How does a binder grip a surface where oily side chains lie right beside charges of both signs? That is the problem posed by this site on an RNA-binding protein from Leptospiraceae, and the binder facing it is a nanobody. All structures and outcomes here are computed predictions, with none measured in an assay.

Target: MSSLVAIDGFNLIYKFPETEELMYQNQLGKARAVVLEWIELYSKKKKNQTFHVFFDGKKEIASEVYQETFGKLHVYFSRERKADDLIKEFVRTQARPSDVQVVSSDKEIFFHAKKWGARPISSEEFAALILAETSPKKAEPDSEDYKDKKLGSEEMEYWKNLFRKGR

Starting nanobody: QVQLVESGGGLVQAGDSLRLSCAASGRTDSIDLMGWFRQAPGKERERVASINVIFGLTDYADSVKGRFTISRDNAKRTLYLQMNTLKPEDTAVYYCAARGRDGPIYWGQGTQVTVSS

The predicted pose of the binder on its target:
């Protein structure tokens, strides 16, 4: 049975030093592209999940919500509504909210998800999952026989540095 | 303040296809979820399929998965149900439903679908 992962896009962006720095430089498009690449790479190891990433702040779009794909990811942009309102609506309109994992550190989103029976996880925790699953030494191969091993402290630090390349 | 009118029902044979339509009118700008329900004689009304208006995500009852397809034409404000490989157990009155963001549920009058063996 497949599940859905609904991600507060900008909330997650701020949990990685590289994409946070891009936001400080007003490079929103690049920050979005980088975090979407990381989520897309992570998604390749999660065959029974669909990924839905929410951003706000595209006031120039013609419709209330514009959607596109990024690899296997579903990406949503709002014109006037906040991303948190879209995520709440996403959860509320599912036939089985318990199939939805919600990624955000925003308290209102987190508690709304719990109230509706969805499965919230903080953006910090999800960022750690991305780091652990996409490490070069721990990256899951396309082959079915590869199996993740526990990281040692030295390997974990090396892995984190690959994601923390500030520019 | 939302009116829903179903059409496309009828009598068909098992294995046939049928397409239901639901025209929505009135104050539809607050609708966030639409769907099809059915009620067979002596049974409770059950959800057949739903579609999220903004996100376009669909969900199906297990009994129709793979055979029925829900879709929506935003420009015409019309909801569709394509029913393929119909079985006698699909015989029911089919209802269009829409839910407002504030919680009200609107129903159509229903259209009869009868599948003979």
């Amino acid at each position: 049975m497949s599940s859905l992962v609904a991600i507060d896009g900008f909330n997650l962006i701020y949990k990685f030093p590289e994409t946070e720095e891009l936001m400080y430089q007003n490079q929103l498009g690049k920050a979005r592209a980088v975090v979407l690449e990381w989520i897309e790479l992570y998604s390749k190891k999660k065959k029974n999940q669909t990924f839905h990433v929410f951003f706000d702040g595209k006031k120039e779009i013609a419709s209330e919500v514009y959607q596109e794909t990024f690899g296997k990811l579903h990406v949503y942009f709002s014109r006037e509504r906040k991303a948190d309102d879209l995520i709440k609506e996403f959860v509320r309109t599912q036939a089985r909210p318990s199939d939805v994992q919600v990624v955000s550190s925003d308290k209102e989103i987190f508690f709304h998800a719990k109230k509706w029976g969805a499965r919230p996880i903080s953006s910090e925790e999800f960022a750690a999952l991305i780091l652990a699953e996409t490490s070069p030494k721990k990256a899951e191969p396309d082959s079915e026989d590869y199996k993740d091993k526990k990281l040692g402290s030295e390997e974990m630090e090396y892995w984190k540095n690959l994601f923390r390349k500030g520019r | 303040q939302v009116q829903l009118v179903e059409s496309g029902g009828g009598l068909v044979q098992a294995g046939d296809s049928l397409r239901l339509s639901c025209a929505a009118s009135g104050r539809t700008d607050s609708i966030d979820l639409m769907g099809w329900f059915r009620q067979a004689p002596g049974k409770e009304r059950e959800r057949v399929a739903s579609i999220n208006v903004i996100f376009g995500l669909t969900d199906y009852a297990d009994s129709v998965k793979g055979r029925f397809t829900i879709s929506r034409d935003n420009a015409k404000r019309t909801l569709y149900l394509q029913m393929n490989t119909l079985k006698p157990e699909d015989t029911a009155v089919y209802y269009c439903a829409a839910r407002g963001r504030d919680g009200p549920i609107y129903w159509g009058q229903g259209t009869q679908v009868t599948v003979s063996s």

Residues are numbered sequentially along each chain, without an antibody numbering scheme. Each design is made from, and compared with, the best design so far.

What effect does L33F/R101E have on how well the nanobody recognises the target?

Result: Predicted recognition suffers badly. At the start, L33 in CDR1 rests against target T93, and R101 in CDR3 forms a salt bridge with target E89. The variant has no reliable pose. Added bulk or an acid facing an acid could be responsible, but the swaps cannot be separated.

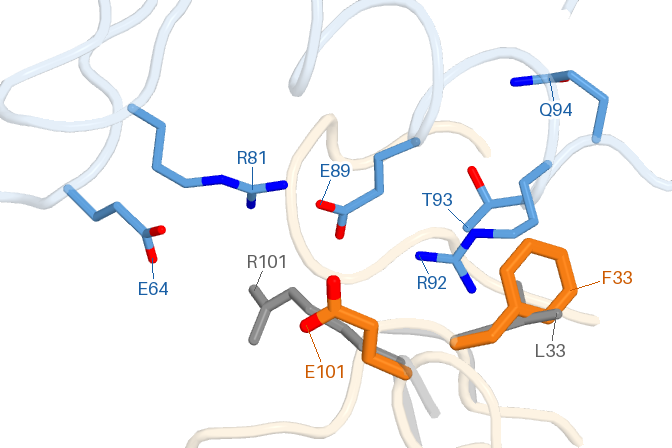
L33F/R101E is laid onto the earlier pose near target E89, R92 and T93, with old side chains gray, new ones orange and target residues blue. Dashes in these pictures mark polar contacts in a single prediction; the text goes by what most predictions agree on, which may be fewer bonds.

In which direction does I54D move binding?

Result: Upward: predicted binding improves. I54 in CDR2 touches only target V65. Aspartate keeps that contact and adds a salt bridge with target R81, which probably outweighs its closeness to the acidic target E89. I54D is carried forward.

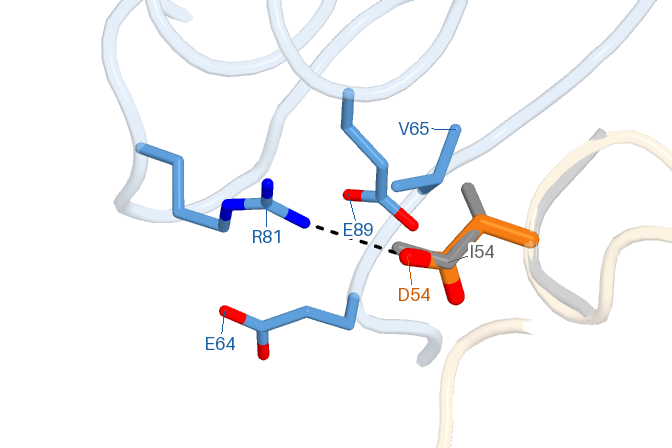
I54D is shown with target E64, V65, R81 and E89.

What consequence does D32E/G103Q/I105V have for binding?

Result: Predicted binding becomes stronger. In CDR1, E32 keeps the aspartate's salt bridge with target R92 and its contact with E89, but leaves T93. Neither CDR3 position, 103 or 105, touches the target steadily before or after. Elsewhere, binder F55 loses target L86, while binder R99 and R101 lose like-charge encounters with target R92 and R81, respectively. No single swap can take the credit yet, and all three are kept.

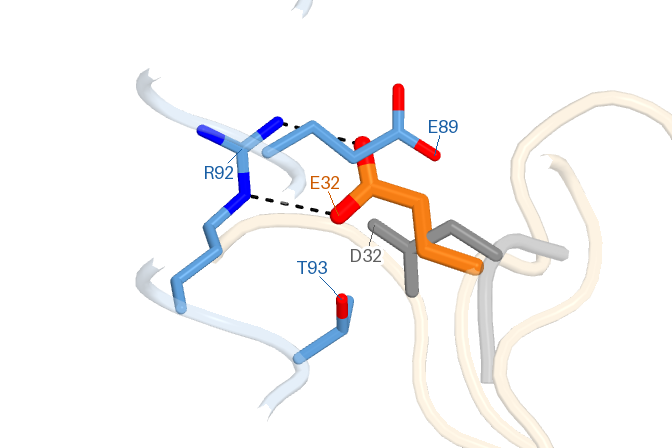
D32E is shown with target E89, R92 and T93.

True or false: E32D would outperform the best design so far.

Result: False, it is predicted to underperform. Aspartate still pairs with target R92, but trades packing on E89 for T93, and binder R99 again sits near R92. This isolated reversal suggests that glutamate's extra reach allows an arrangement with less repulsion.

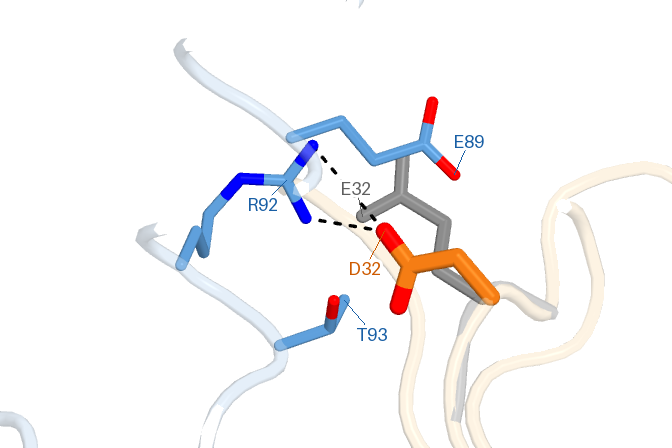
E32D is shown with target E89, R92 and T93, the old binder laid onto the new pose.

How would N52M change the interaction?

Result: It would greatly weaken it, by prediction. N52 in CDR2 hydrogen-bonds to target T93. Methionine touches target F90, T93 and Q94 but loses that bond, and the pose shifts, bringing binder L33, F37 and R47 against target F163. The added nonpolar contact apparently cannot replace a small polar anchor.

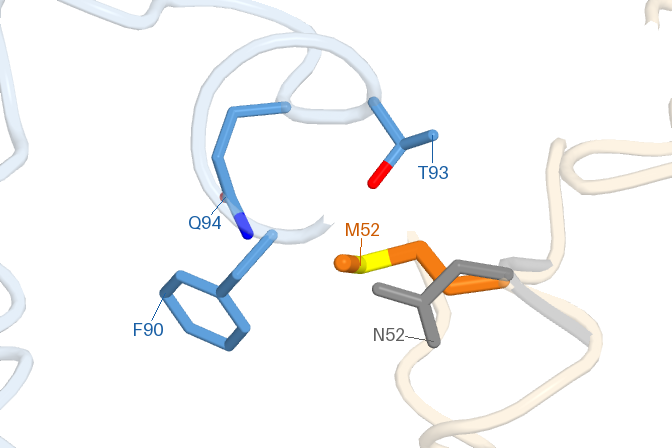
N52M is shown with target F90, T93 and Q94, the old binder laid onto the new pose.

Is binding enhanced by R101Y?

Result: No, predicted binding is diminished. In the best design so far, R101 lies against target R92, positive beside positive. Tyrosine keeps the contact without the repulsion, and binder F55 regains target L86. These changes look helpful, so the contacts do not explain the loss.

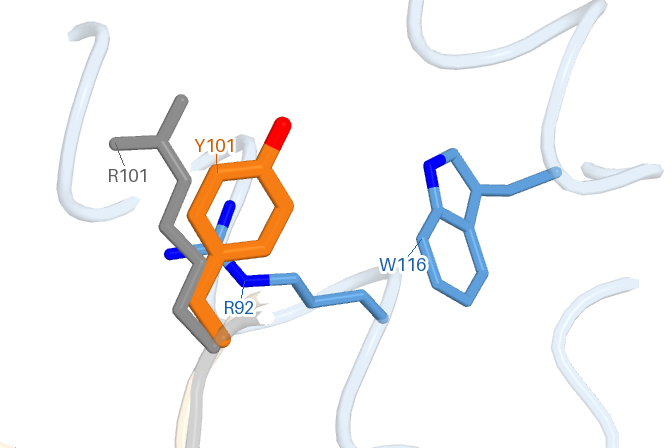
R101Y is shown with target R92 and W116.

How does E32Q/D54Y/F55W affect recognition of the target?

Result: Predicted recognition suffers severely, and no dependable pose emerges. The swaps remove the acids that pair with target R92 and R81. They also enlarge F55 in CDR2, which nestles among target F54, Y76, E89 and F90. Lost salt bridges, crowding or both could account for it.

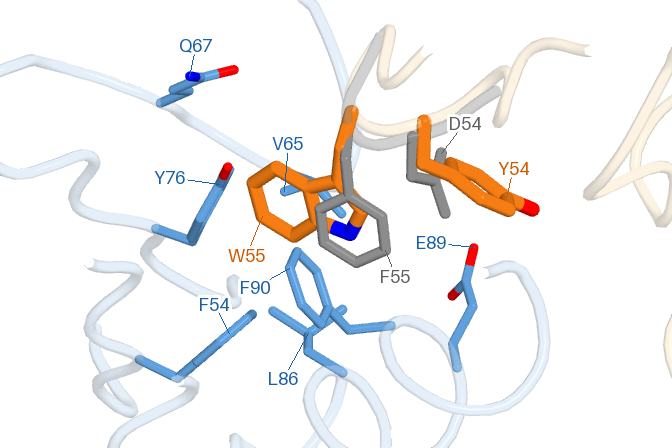
D54Y and F55W are laid onto the earlier pose near target F54, V65, Y76, E89 and F90.

For F55Q, what is the direction of any change in binding?

Result: Steeply downward in the prediction, with no trustworthy pose. Binder F55 normally meets three target rings, F54, Y76 and F90. A flexible, polar glutamine is probably a poor partner for that largely hydrophobic patch.

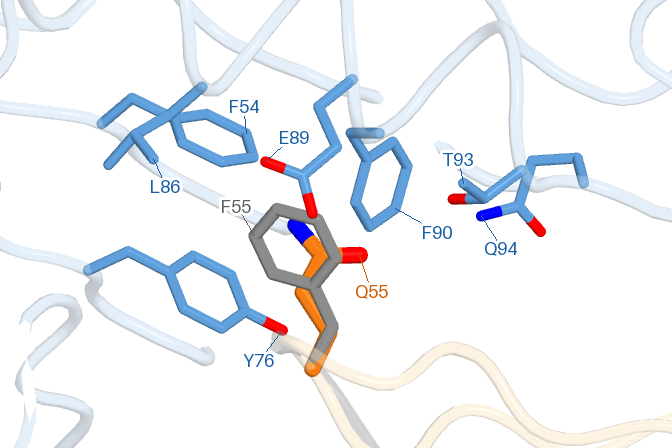
F55Q is laid onto the earlier pose near target F54, Y76, L86 and F90.

What does N52Q/F55L do to binding?

Result: Predicted binding becomes much weaker, and the nanobody cannot be placed with confidence. Glutamine lengthens the amide that bonds to target T93, while leucine removes the ring facing the target's aromatic patch. This design alone cannot apportion the damage.

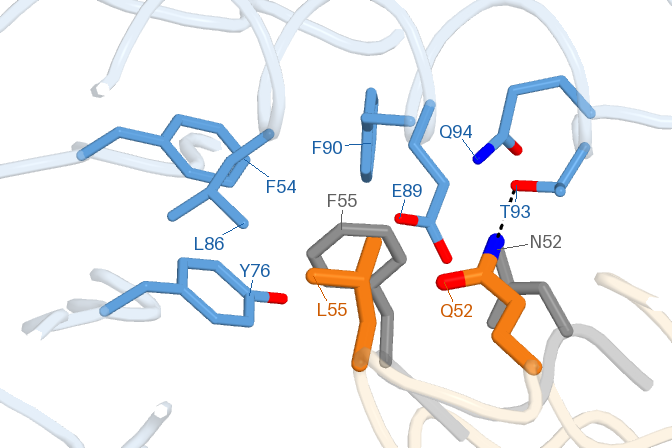
N52Q/F55L is shown with target F54, Y76, F90 and T93.

True or false: F55L alone would beat the best design so far.

Result: False, it is predicted to fall far behind, again without a reliable pose. Leucine is hydrophobic, so oiliness seems insufficient against target F54, Y76 and F90; the size and flat shape of phenylalanine probably matter. This swap could explain the previous loss by itself, leaving the effect of N52Q unknown.

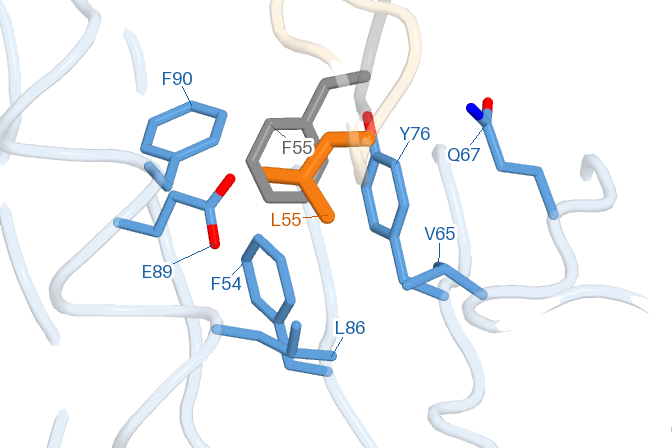
F55L is shown with target F54, Y76, L86 and F90.

How would L33N/R101E alter the interaction?

Result: It is predicted to weaken it. Binder N33 keeps leucine's contact with target T93 and adds a hydrogen bond to its backbone. Binder E101 turns repulsion from target R92 into a salt bridge. Both look attractive, but the pose shifts, and the new contacts do not account for the decline.

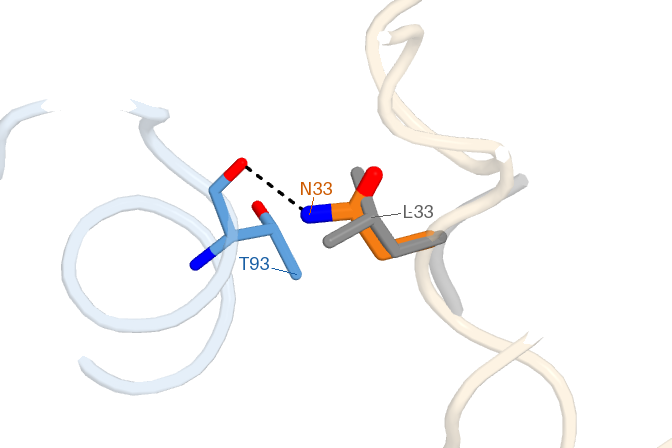
L33N is shown with target T93.

Does E32N/D59Y enhance binding?

Result: No, predicted binding is sharply diminished, with no credible pose. Binder E32 pairs with target R92, while D59 in CDR2 pairs with target R96 and touches A95. Neutralising both acids plausibly removes two anchors, though their separate worth is unresolved.

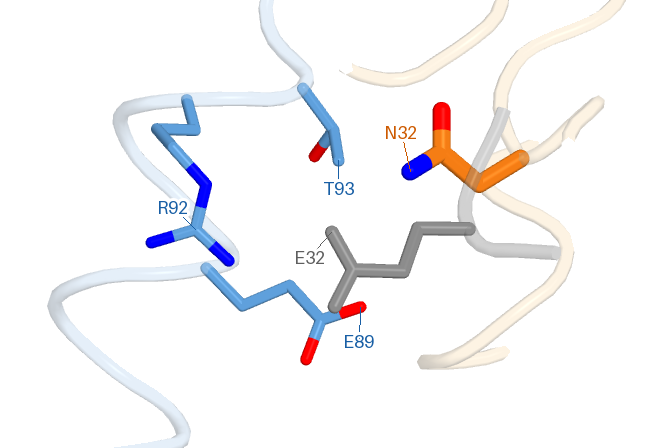
E32N is shown with target E89, R92 and T93.

What is the effect of N52L/R101A on recognition?

Result: Predicted recognition suffers heavily, and the pose becomes uncertain. Leucine cannot make asparagine's hydrogen bond to target T93, and alanine offers little to lay against target R92. The first loss echoes N52M, but either swap may contribute.

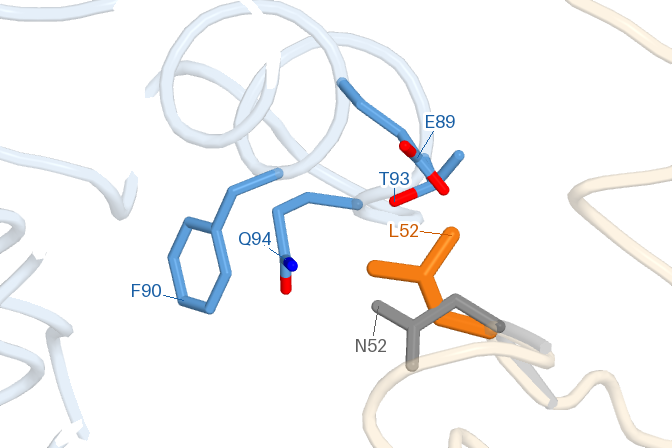
N52L is laid onto the earlier pose near target E89, F90, T93 and Q94.

Which way does N52H move binding?

Result: Far downward by prediction, with no settled pose. Histidine can form hydrogen bonds, but its ring is bulkier than asparagine's amide and presents its polar atoms differently. The contact with target T93 seems to need the right geometry as well as polarity.

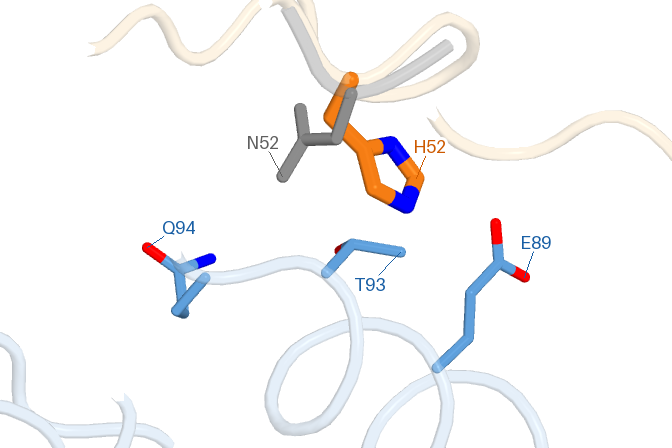
N52H is laid onto the earlier pose near target E89, T93 and Q94.

What consequence does D54N/R101F have for binding?

Result: Predicted binding becomes stronger. Binder N54 stays on target V65 and gives up the R81 salt bridge, but replaces repulsion from target E89 with a hydrogen bond. Binder F101 lies against target R92 without a competing positive charge. Relief of repulsion may help, yet tyrosine offered the same relief at 101 and fared worse, so phenylalanine cannot be credited separately. Both swaps are carried forward.

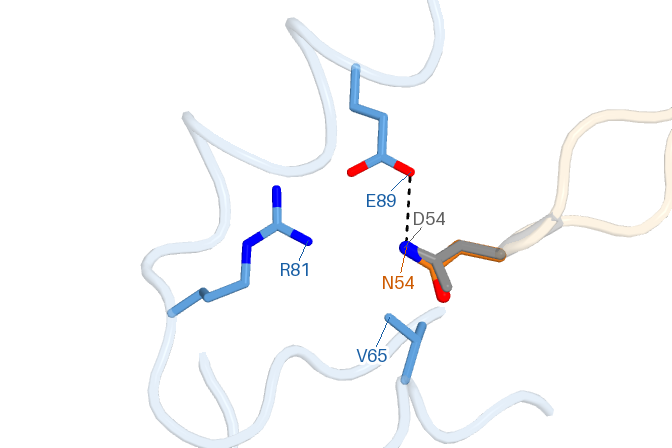
D54N is shown with target V65, R81 and E89.

True or false: N54L/F55Y would outperform the best design so far.

Result: False, it is predicted to do far worse. Binder L54 touches target V65 and E89 but loses the hydrogen bond. Binder Y55 keeps the aromatic neighbours and exchanges packing on target L86 for a hydrogen bond to its backbone. Leucine beside an acid, or a hydroxyl in a snug patch, may be costly; the pair does not reveal which.

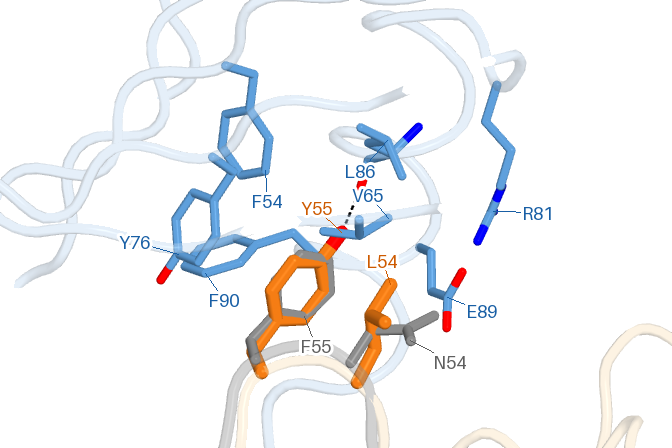
N54L/F55Y is shown with target F54, V65, Y76, L86, E89 and F90.

The best design overall carries D32E/I54N/R101F/G103Q/I105V relative to the start. It is predicted to bind far better than the starting nanobody, with a confidently modelled interface.

Final nanobody: QVQLVESGGGLVQAGDSLRLSCAASGRTDSIELMGWFRQAPGKERERVASINVNFGLTDYADSVKGRFTISRDNAKRTLYLQMNTLKPEDTAVYYCAARGFDQPVYWGQGTQVTVSS

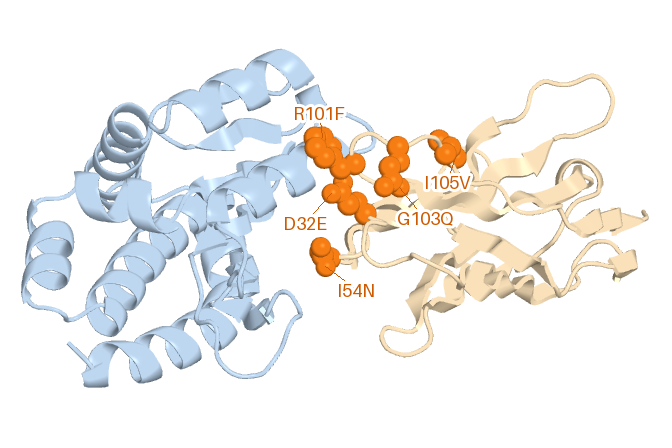
The final complex shows the target in pale blue, the binder in pale orange and the side chains that differ from the start as orange spheres.

What, then, does this target want from a binder? The predictions favor an interface built around CDR2. Phenylalanine at binder 55 meets target F54, Y76, L86, E89 and F90, with binder L57 alongside on target H52 and F90. Asparagine at binder 52 supplies a compact hydrogen-bonding partner for target T93, which binder L33 also touches. Every design that replaces F55 or N52 fares far worse.

Around that core, the predictions favor acids facing the target's arginines: glutamate over aspartate at binder 32 for R92, and the retained D59 for R96, although D59 is never changed alone. Binder 54 does well with a small polar side chain, either aspartate reaching target R81 or, in the best design, asparagine bonding to E89, accompanied by F101 against target R92.

The predictions argue against bulkier residues at binder 52, non-aromatic ones at 55, and removing several salt bridges together. They also caution against trusting an extra hydrogen bond or charge pair by itself, since designs can gain these and still lose predicted affinity.